Researcher: The target is an RTX toxin-activating lysine-acyltransferase from a Nitrospirota bacterium.

Target sequence: MRHASDIRRTVMTDQRPTDRVSAPEGDRMPSRSGGENQETAAAAVNAALLGEIAWLMMRSPVHRHLFLADLEWLVAPPLKLKQFRLFRRDRVPVAFVSWGLLTDEVEQRVVNGVWRLQPGDWKAGDRLWVVDVVAPYGGLDAITEDLRKRVFPDRTFKVLRPASEGGRPFVEELRGVQVT

Starting minibinder: SDEAYRMLTPEEQREFRRFLEARAAVLRREAPRDALARAQLRTAEELLELLASPEGQYFNRLGRSHVAKLKEYLAA

This is the structural model for those sequences.
Amino acid sequence: MRHASDIRRTVMTDQRPTDRVSAPEGDRMPSRSGGENQETAAAAVNAALLGEIAWLMMRSPVHRHLFLADLEWLVAPPLKLKQFRLFRRDRVPVAFVSWGLLTDEVEQRVVNGVWRLQPGDWKAGDRLWVVDVVAPYGGLDAITEDLRKRVFPDRTFKVLRPASEGGRPFVEELRGVQVT
Amino acid sequence: SDEAYRMLTPEEQREFRRFLEARAAVLRREAPRDALARAQLRTAEELLELLASPEGQYFNRLGRSHVAKLKEYLAA
């Protein structure tokens, strides 16, 4: 598990499989089939982590005008899949990045400007996309370099780039530093 | 619902910016005496700054439904 760079290195909260966030405060969840108690708790979205991301979104001029309900499709799925990186400075969250592995069909919707992914879309194909970036304090170049060097060093991935002069955002393809 | 989350086209963004500018002008006159107008003005000016910023455009995930709701709020 070298290089789980996006999760292990940037997170103080316990999200690693080896450090099971078990003993949930609500170990006495509503009765369900016996096979769900431990695995369901381990798969649950960490409320403290969600709170840190929501805190960053509150400070983002765009994200603060989204609906609270948007957390369900925009934030919860990448957290459950561990397809995110939370950046910190002196233990304080400063940026959040999420990504998806999209099918051709979902990619076409995104290219046409429809960014709402269903929960199942986040890990359904092989087209690697940065889906969201919450960086209210800037640092996009540093975030991009961390993605290229540490998160996706051997992959090609796609990001949305702003166009000059209020034109449409466009897709940029980026290469991890190990891609020849 | 997919249409509700469609990003604005450049033309739609320019129209939204014009709406925000016009609305902000009215709200600036009302804000000294109206707490709601002050909150609405702050939102309108923040959105204008977002639309003018390359970094803001990079992160823009506002869909048609969000914009419609913002217009409703700002015109209230």

All structures and binding effects discussed here are computed rather than measured.

If L50E+Y58M were adopted as the first step, would it be worth keeping?

Modeller: Yes, predicted binding improves. Binder E50 keeps leucine's contact with target V62 and adds P61. In helix 3, M58 lies against target L140, R161 and P162 as tyrosine does, but trades L160 for V159. Neither mutation can be credited alone, and both enter the parent sequence.

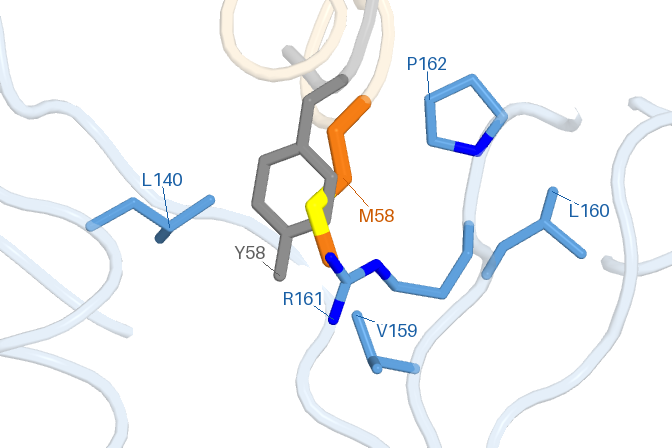
Y58M beside target L140 and V159 to P162, with the old side chain gray, the new one orange and target residues blue. These views use one predicted model apiece and draw its polar contacts as dashes; the text follows the consensus of the predictions, so the two can differ.

Researcher: Does P54F+K69I+L70Q improve the fit to the target?

Modeller: No, predicted binding is far worse. In the parent sequence, P54, K69 and L70 rest on target P162, F67 and H65, respectively. The variant cannot be placed reliably, so its contacts offer no explanation.

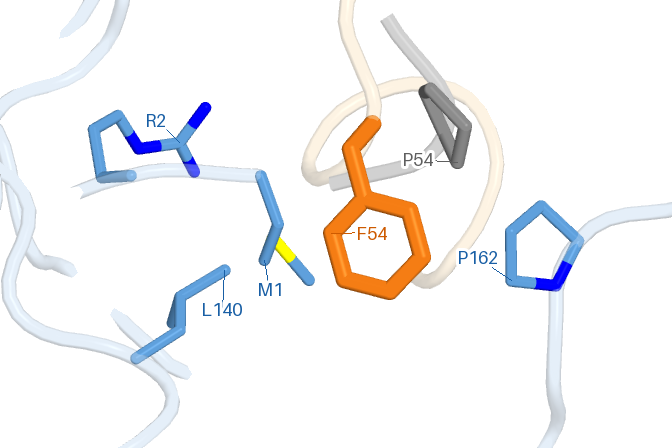
P54F with target L140 and P162.

Researcher: True or false: D2G+L51F+L70M weakens binding.

Modeller: True, it is predicted to be much weaker. Binder position 2 loses target V114, position 51 loses its faint touch on target V62, and M70 stays on target H65. Binder M58 and F59 also leave target L140. Glycine may loosen the N-terminal loop, though its effect is not isolated.

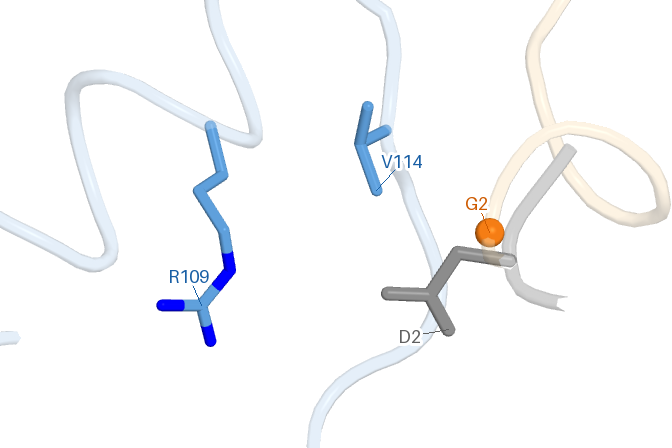
D2G with target R109 and V114.

Researcher: Would E50F+R61L+H66M make the binder better?

Modeller: Probably not; it looks worse. Binder R61 lies on target W115, hydrogen-bonds to the V131 backbone and forms a salt bridge with D132, whereas leucine meets only target H63. Binder M66 lacks histidine's hydrogen bond to target D70, while F50 keeps the same partners. The lost polar bonds are a plausible cause.

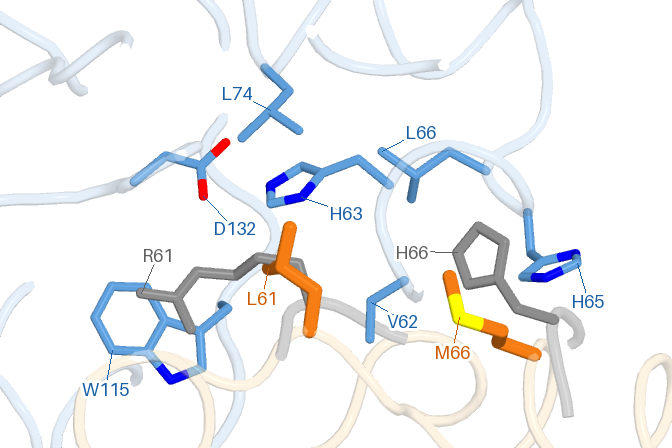
R61L+H66M with target H63, H65, L66, W115 and D132.

Researcher: Choose one label for L47V+R61K: beneficial, detrimental or neutral.

Modeller: Strongly detrimental, by prediction, with no dependable bound arrangement. Valine shortens the binder side chain resting on target H65. Lysine keeps the charge facing target D132 but lacks arginine's flat, hydrogen-bonding tip. Either could be responsible.

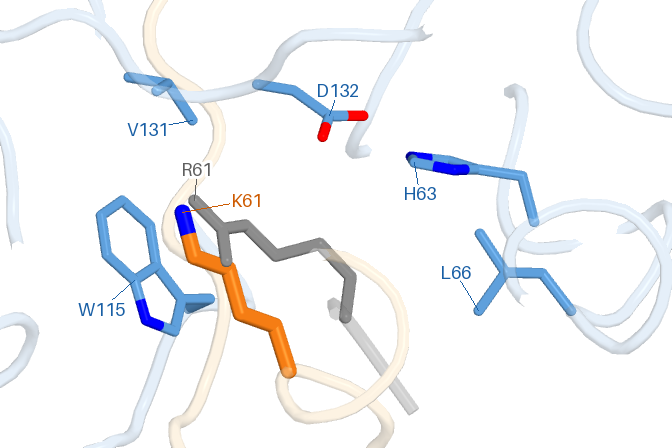
R61K overlaid on the parent's pose, with target W115, V131 and D132.

Researcher: Would S1E+Y5V+L47V be worth keeping?

Modeller: No, predicted binding falls sharply, and the binder's placement becomes uncertain. Binder S1 has no stable partner to lose, but Y5 contacts target F67 and R116, and L47 contacts target H65. The smaller valines may not reach those surfaces.

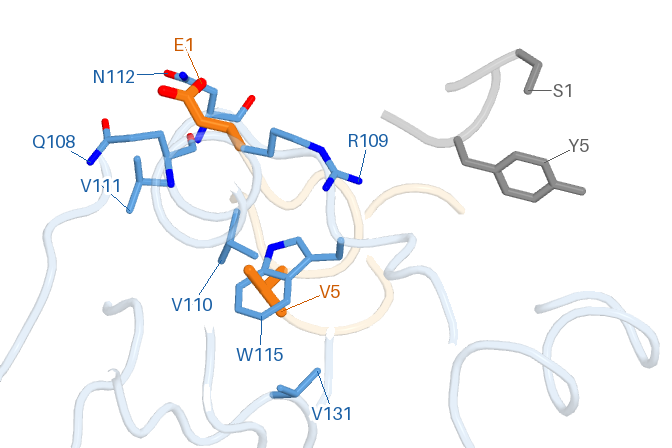
S1E+Y5V overlaid on the parent's pose, with target Q108 to N112 and W115.

Researcher: Does Q57S improve complementarity at the interface?

Modeller: Yes, modelled binding improves. Binder Q57, in helix 3, has no lasting contact, and serine only grazes target P162. Elsewhere, binder Y5 settles against target D70 and binder M7 against target L160, while some other contacts go. A smaller side chain may let the helix seat better. Q57S joins the parent sequence.

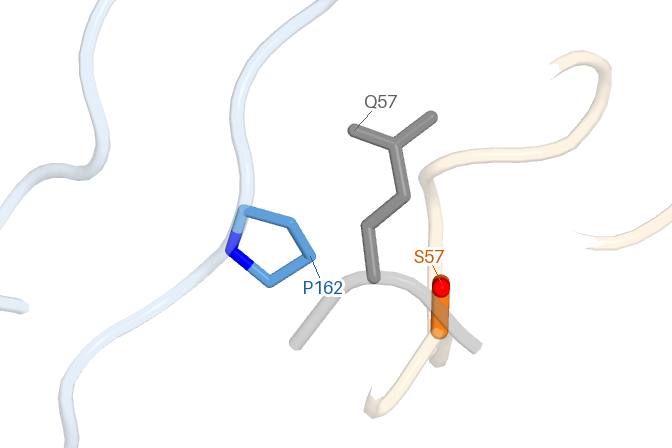
Q57S with target P162.

Researcher: True or false: L62F+K69R makes this a weaker binder.

Modeller: True, far weaker in the prediction. Binder L62 sits against target V62 and H65, but phenylalanine merely brushes V62. Binder R69 still meets target F67, while binder Y5 loses target W73 and its hydrogen bond to D70. This step cannot separate the two mutations.

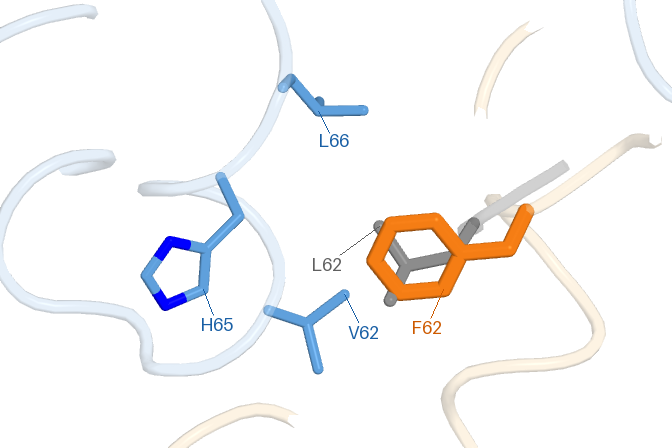
L62F with target V62, H65 and L66.

Researcher: Would Y5N make the binder better?

Modeller: Probably not; it looks far worse, and no reliable complex emerges. Binder Y5 hydrogen-bonds to target D70 and lies against W73 and R116. Asparagine has neither the ring nor the reach, which suggests that this parent sequence relies on tyrosine as an anchor.

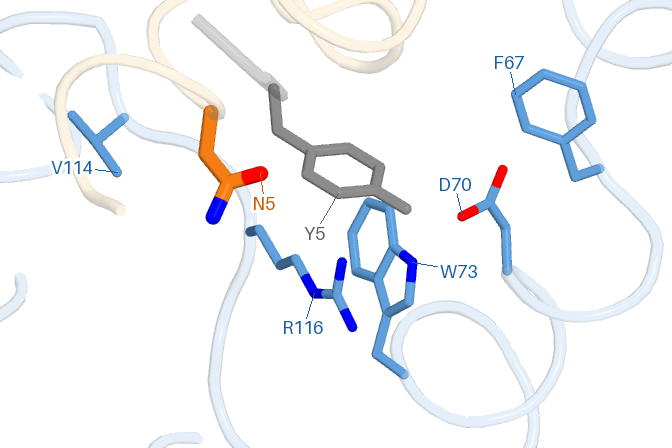
Y5N with target D70, W73 and R116.

Researcher: Is Y5N+L62F beneficial, detrimental or neutral?

Modeller: Highly detrimental, as computed. Binder N5 retains only target R116, giving up D70 and W73, and binder F62 keeps target V62 but drops H65. Binder E46 gains polar bonds to target R64 and H65, apparently too little to compensate.

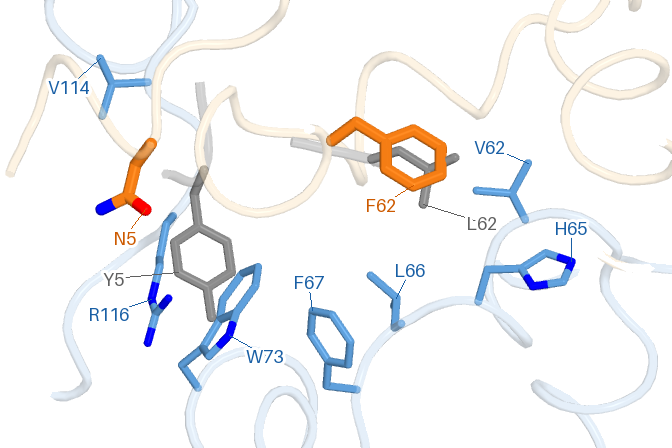
Y5N+L62F with target V62, H65, W73 and R116.

Researcher: If K69R were adopted alone, would it be worth keeping?

Modeller: No, expected binding declines steeply. Binder K69, in helix 4, rests on target F67, which arginine scarcely reaches here. Lysine's hydrocarbon stem may suit the ring better, but so small a contact change does not fully explain the drop.

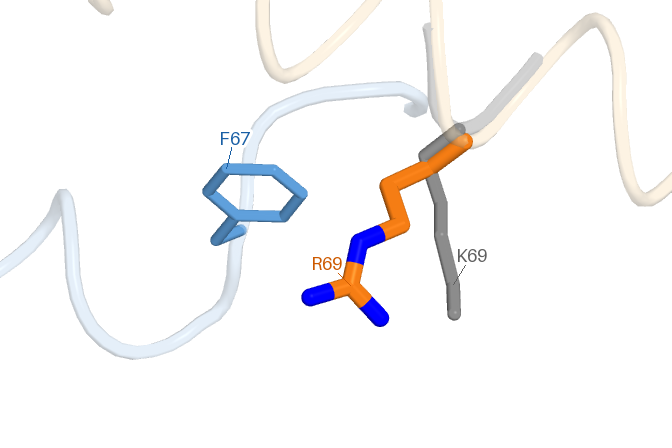
K69R with target F67.

Researcher: Does D2E give a better match to the target?

Modeller: No, predicted binding worsens greatly, even though binder E2 keeps target V114 and adds a salt bridge to R109. Farther away, binder P54 loses target S164, and binder M58 loses target H63 and V133. The longer side chain may gain its bridge at the expense of helix 3 packing.

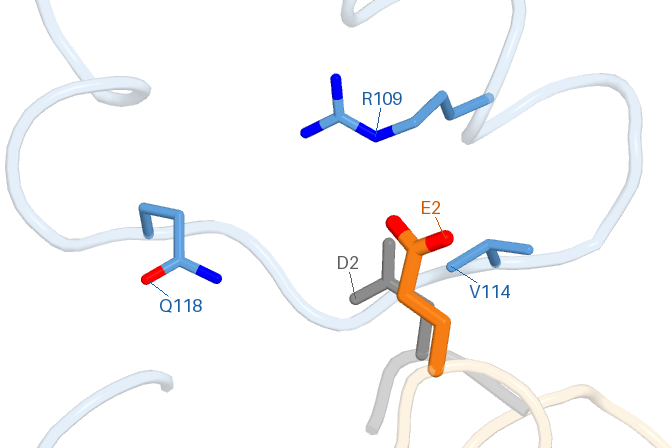
D2E with target R109 and V114.

Researcher: True or false: Y5N+E50L+L62F weakens binding.

Modeller: False, it is predicted to bind more strongly. The binder shifts, and its F62 nestles against target V62, L66 and W115, where leucine meets V62 and H65. Binder N5 keeps only target R116, and L50 touches target P61 and V62, as glutamate does.

Since Y5N+L62F fares far worse on the same parent sequence, restoring L50 makes the difference in this combination. Leucine probably suits that nonpolar patch better and may help seat the phenylalanine. All three mutations are carried forward.

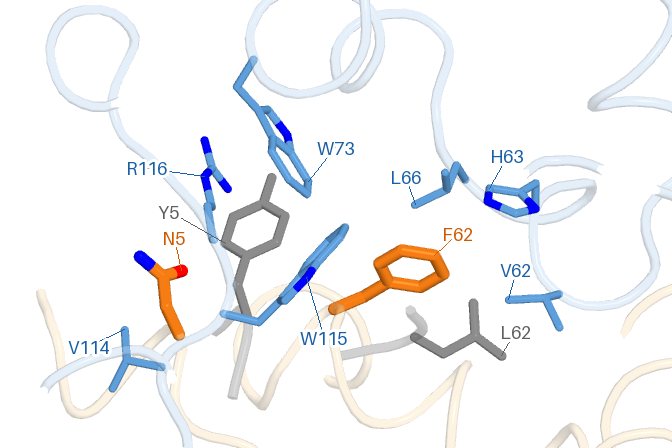
Y5N+L62F with target V62, L66, W115 and R116.

Researcher: Would M58Y+F59Q improve the binder?

Modeller: Probably not; it looks much worse. Binder Y58 gains a hydrogen bond to the target L160 backbone but loses P169, while position 59 only skims target V62 either way. Binder S57, N60 and F62 lose contacts with target A163, G167 and W115, respectively. The rigid ring may displace its neighbours, though F59Q could contribute.

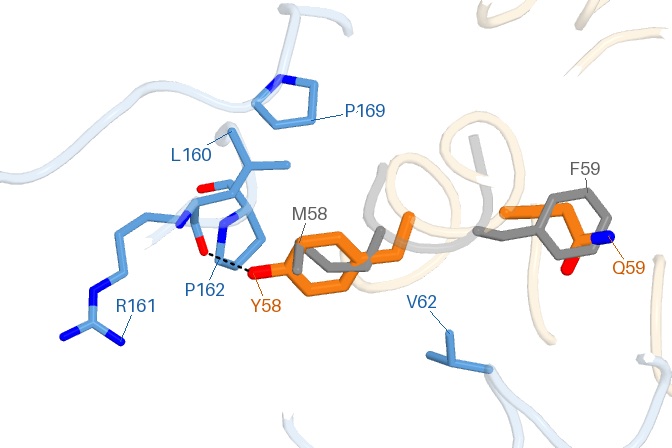
M58Y+F59Q with target V62, L160 to P162 and P169.

Researcher: Which label fits L50V+R61Y: beneficial, detrimental or neutral?

Modeller: Detrimental, by a wide predicted margin. Binder V50 holds target P61 but loses V62. Binder Y61 stays on target W115 but gives up L160 and the D132 salt bridge. Both the shorter reach and the missing charge could matter.

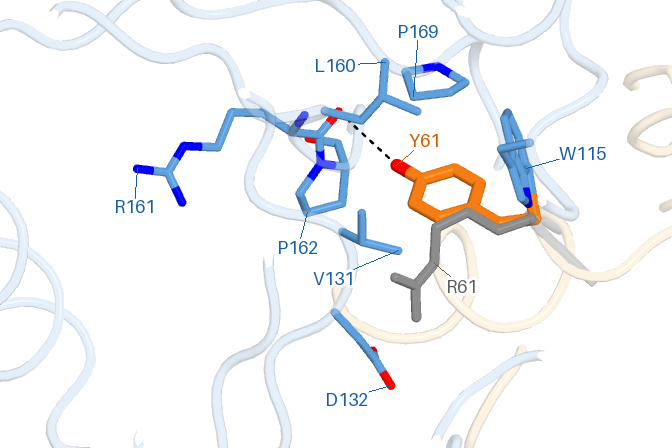
R61Y with target W115, D132 and L160.

Researcher: Would R6F+T43L+L47E be worth adopting?

Modeller: No, computed binding drops a long way. Binder position 6 exchanges a hydrogen bond to the target N112 backbone for contact with V114. In helix 2, L43 stays on target H65, but E47 nearly loses it. Binder D2 also parts from target R109 and V114. No single mutation can be blamed.

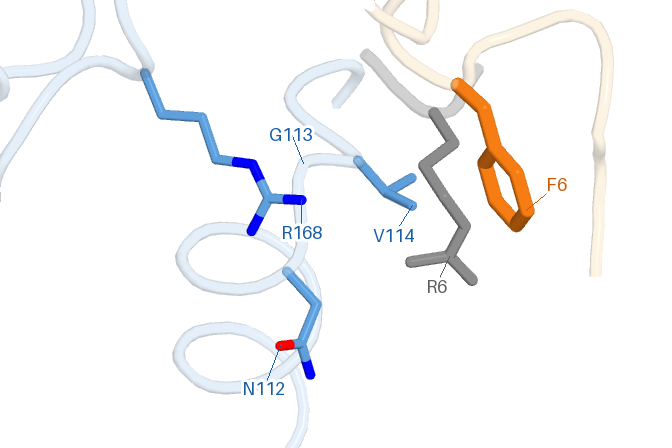
R6F with target N112, G113 and V114.

Researcher: Does N5W+R6Y+S53F improve complementarity?

Modeller: No, predicted binding is far poorer. In the parent sequence, N5 contacts target R116, R6 bonds to the target N112 backbone, and S53 has no regular partner. Bulky rings may disturb the binder's loops, but there is no trustworthy pose to confirm that.

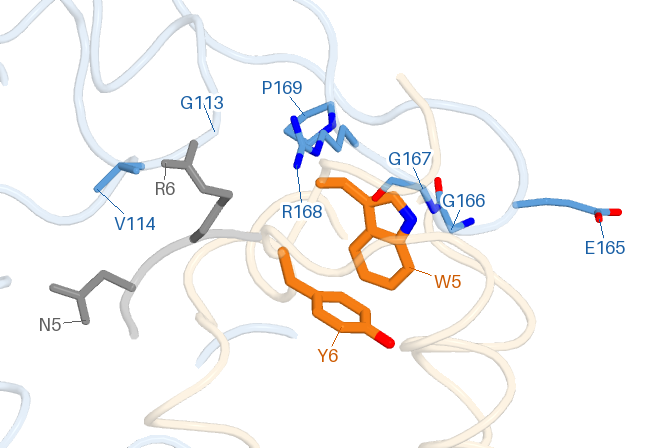
N5W+R6Y overlaid on the parent's pose, with target G113, V114 and E165 to P169.

Researcher: Which design is best overall?

Modeller: The one from step 13, which differs from the start by Y5N+Q57S+Y58M+L62F. It is predicted to bind far better than the starting design, with a confidently modelled interface.

Final sequence: SDEANRMLTPEEQREFRRFLEARAAVLRREAPRDALARAQLRTAEELLELLASPEGSMFNRFGRSHVAKLKEYLAA

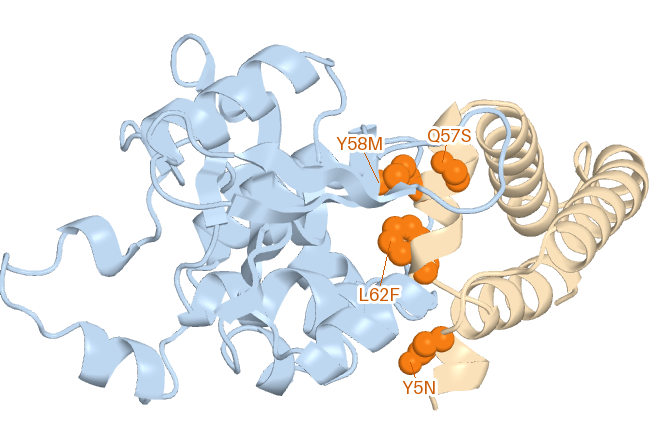
The final complex, with the target pale blue, the binder pale orange and side chains that differ from the start as orange spheres.

Researcher: What does this target want from a binder?

Modeller: The predictions favor nonpolar packing around target V62, supplied by binder L50, M58 and F62. M58 also covers target L160 to P162, and F62 reaches target L66 and W115. Alongside them, they favor arginine at binder position 61, paired with target D132, and a small serine at 57, which hydrogen-bonds to the target A163 backbone in the final model.

In the binder's N-terminal loop, the favored design pairs D2 with target R109, while R6 and M7 bond to the target backbone at N112 and G113. Binder T43, E46 and L47 surround target H65, and binder H66, K69 and L70 cover target F67.

The predictions argue against even the conservative D2E and K69R. Every variant replacing binder R6, L47 or R61 also fares worse, though always with other mutations present. Finally, they caution against judging a position in isolation: binder N5 and F62 come out ahead only when accompanied by L50.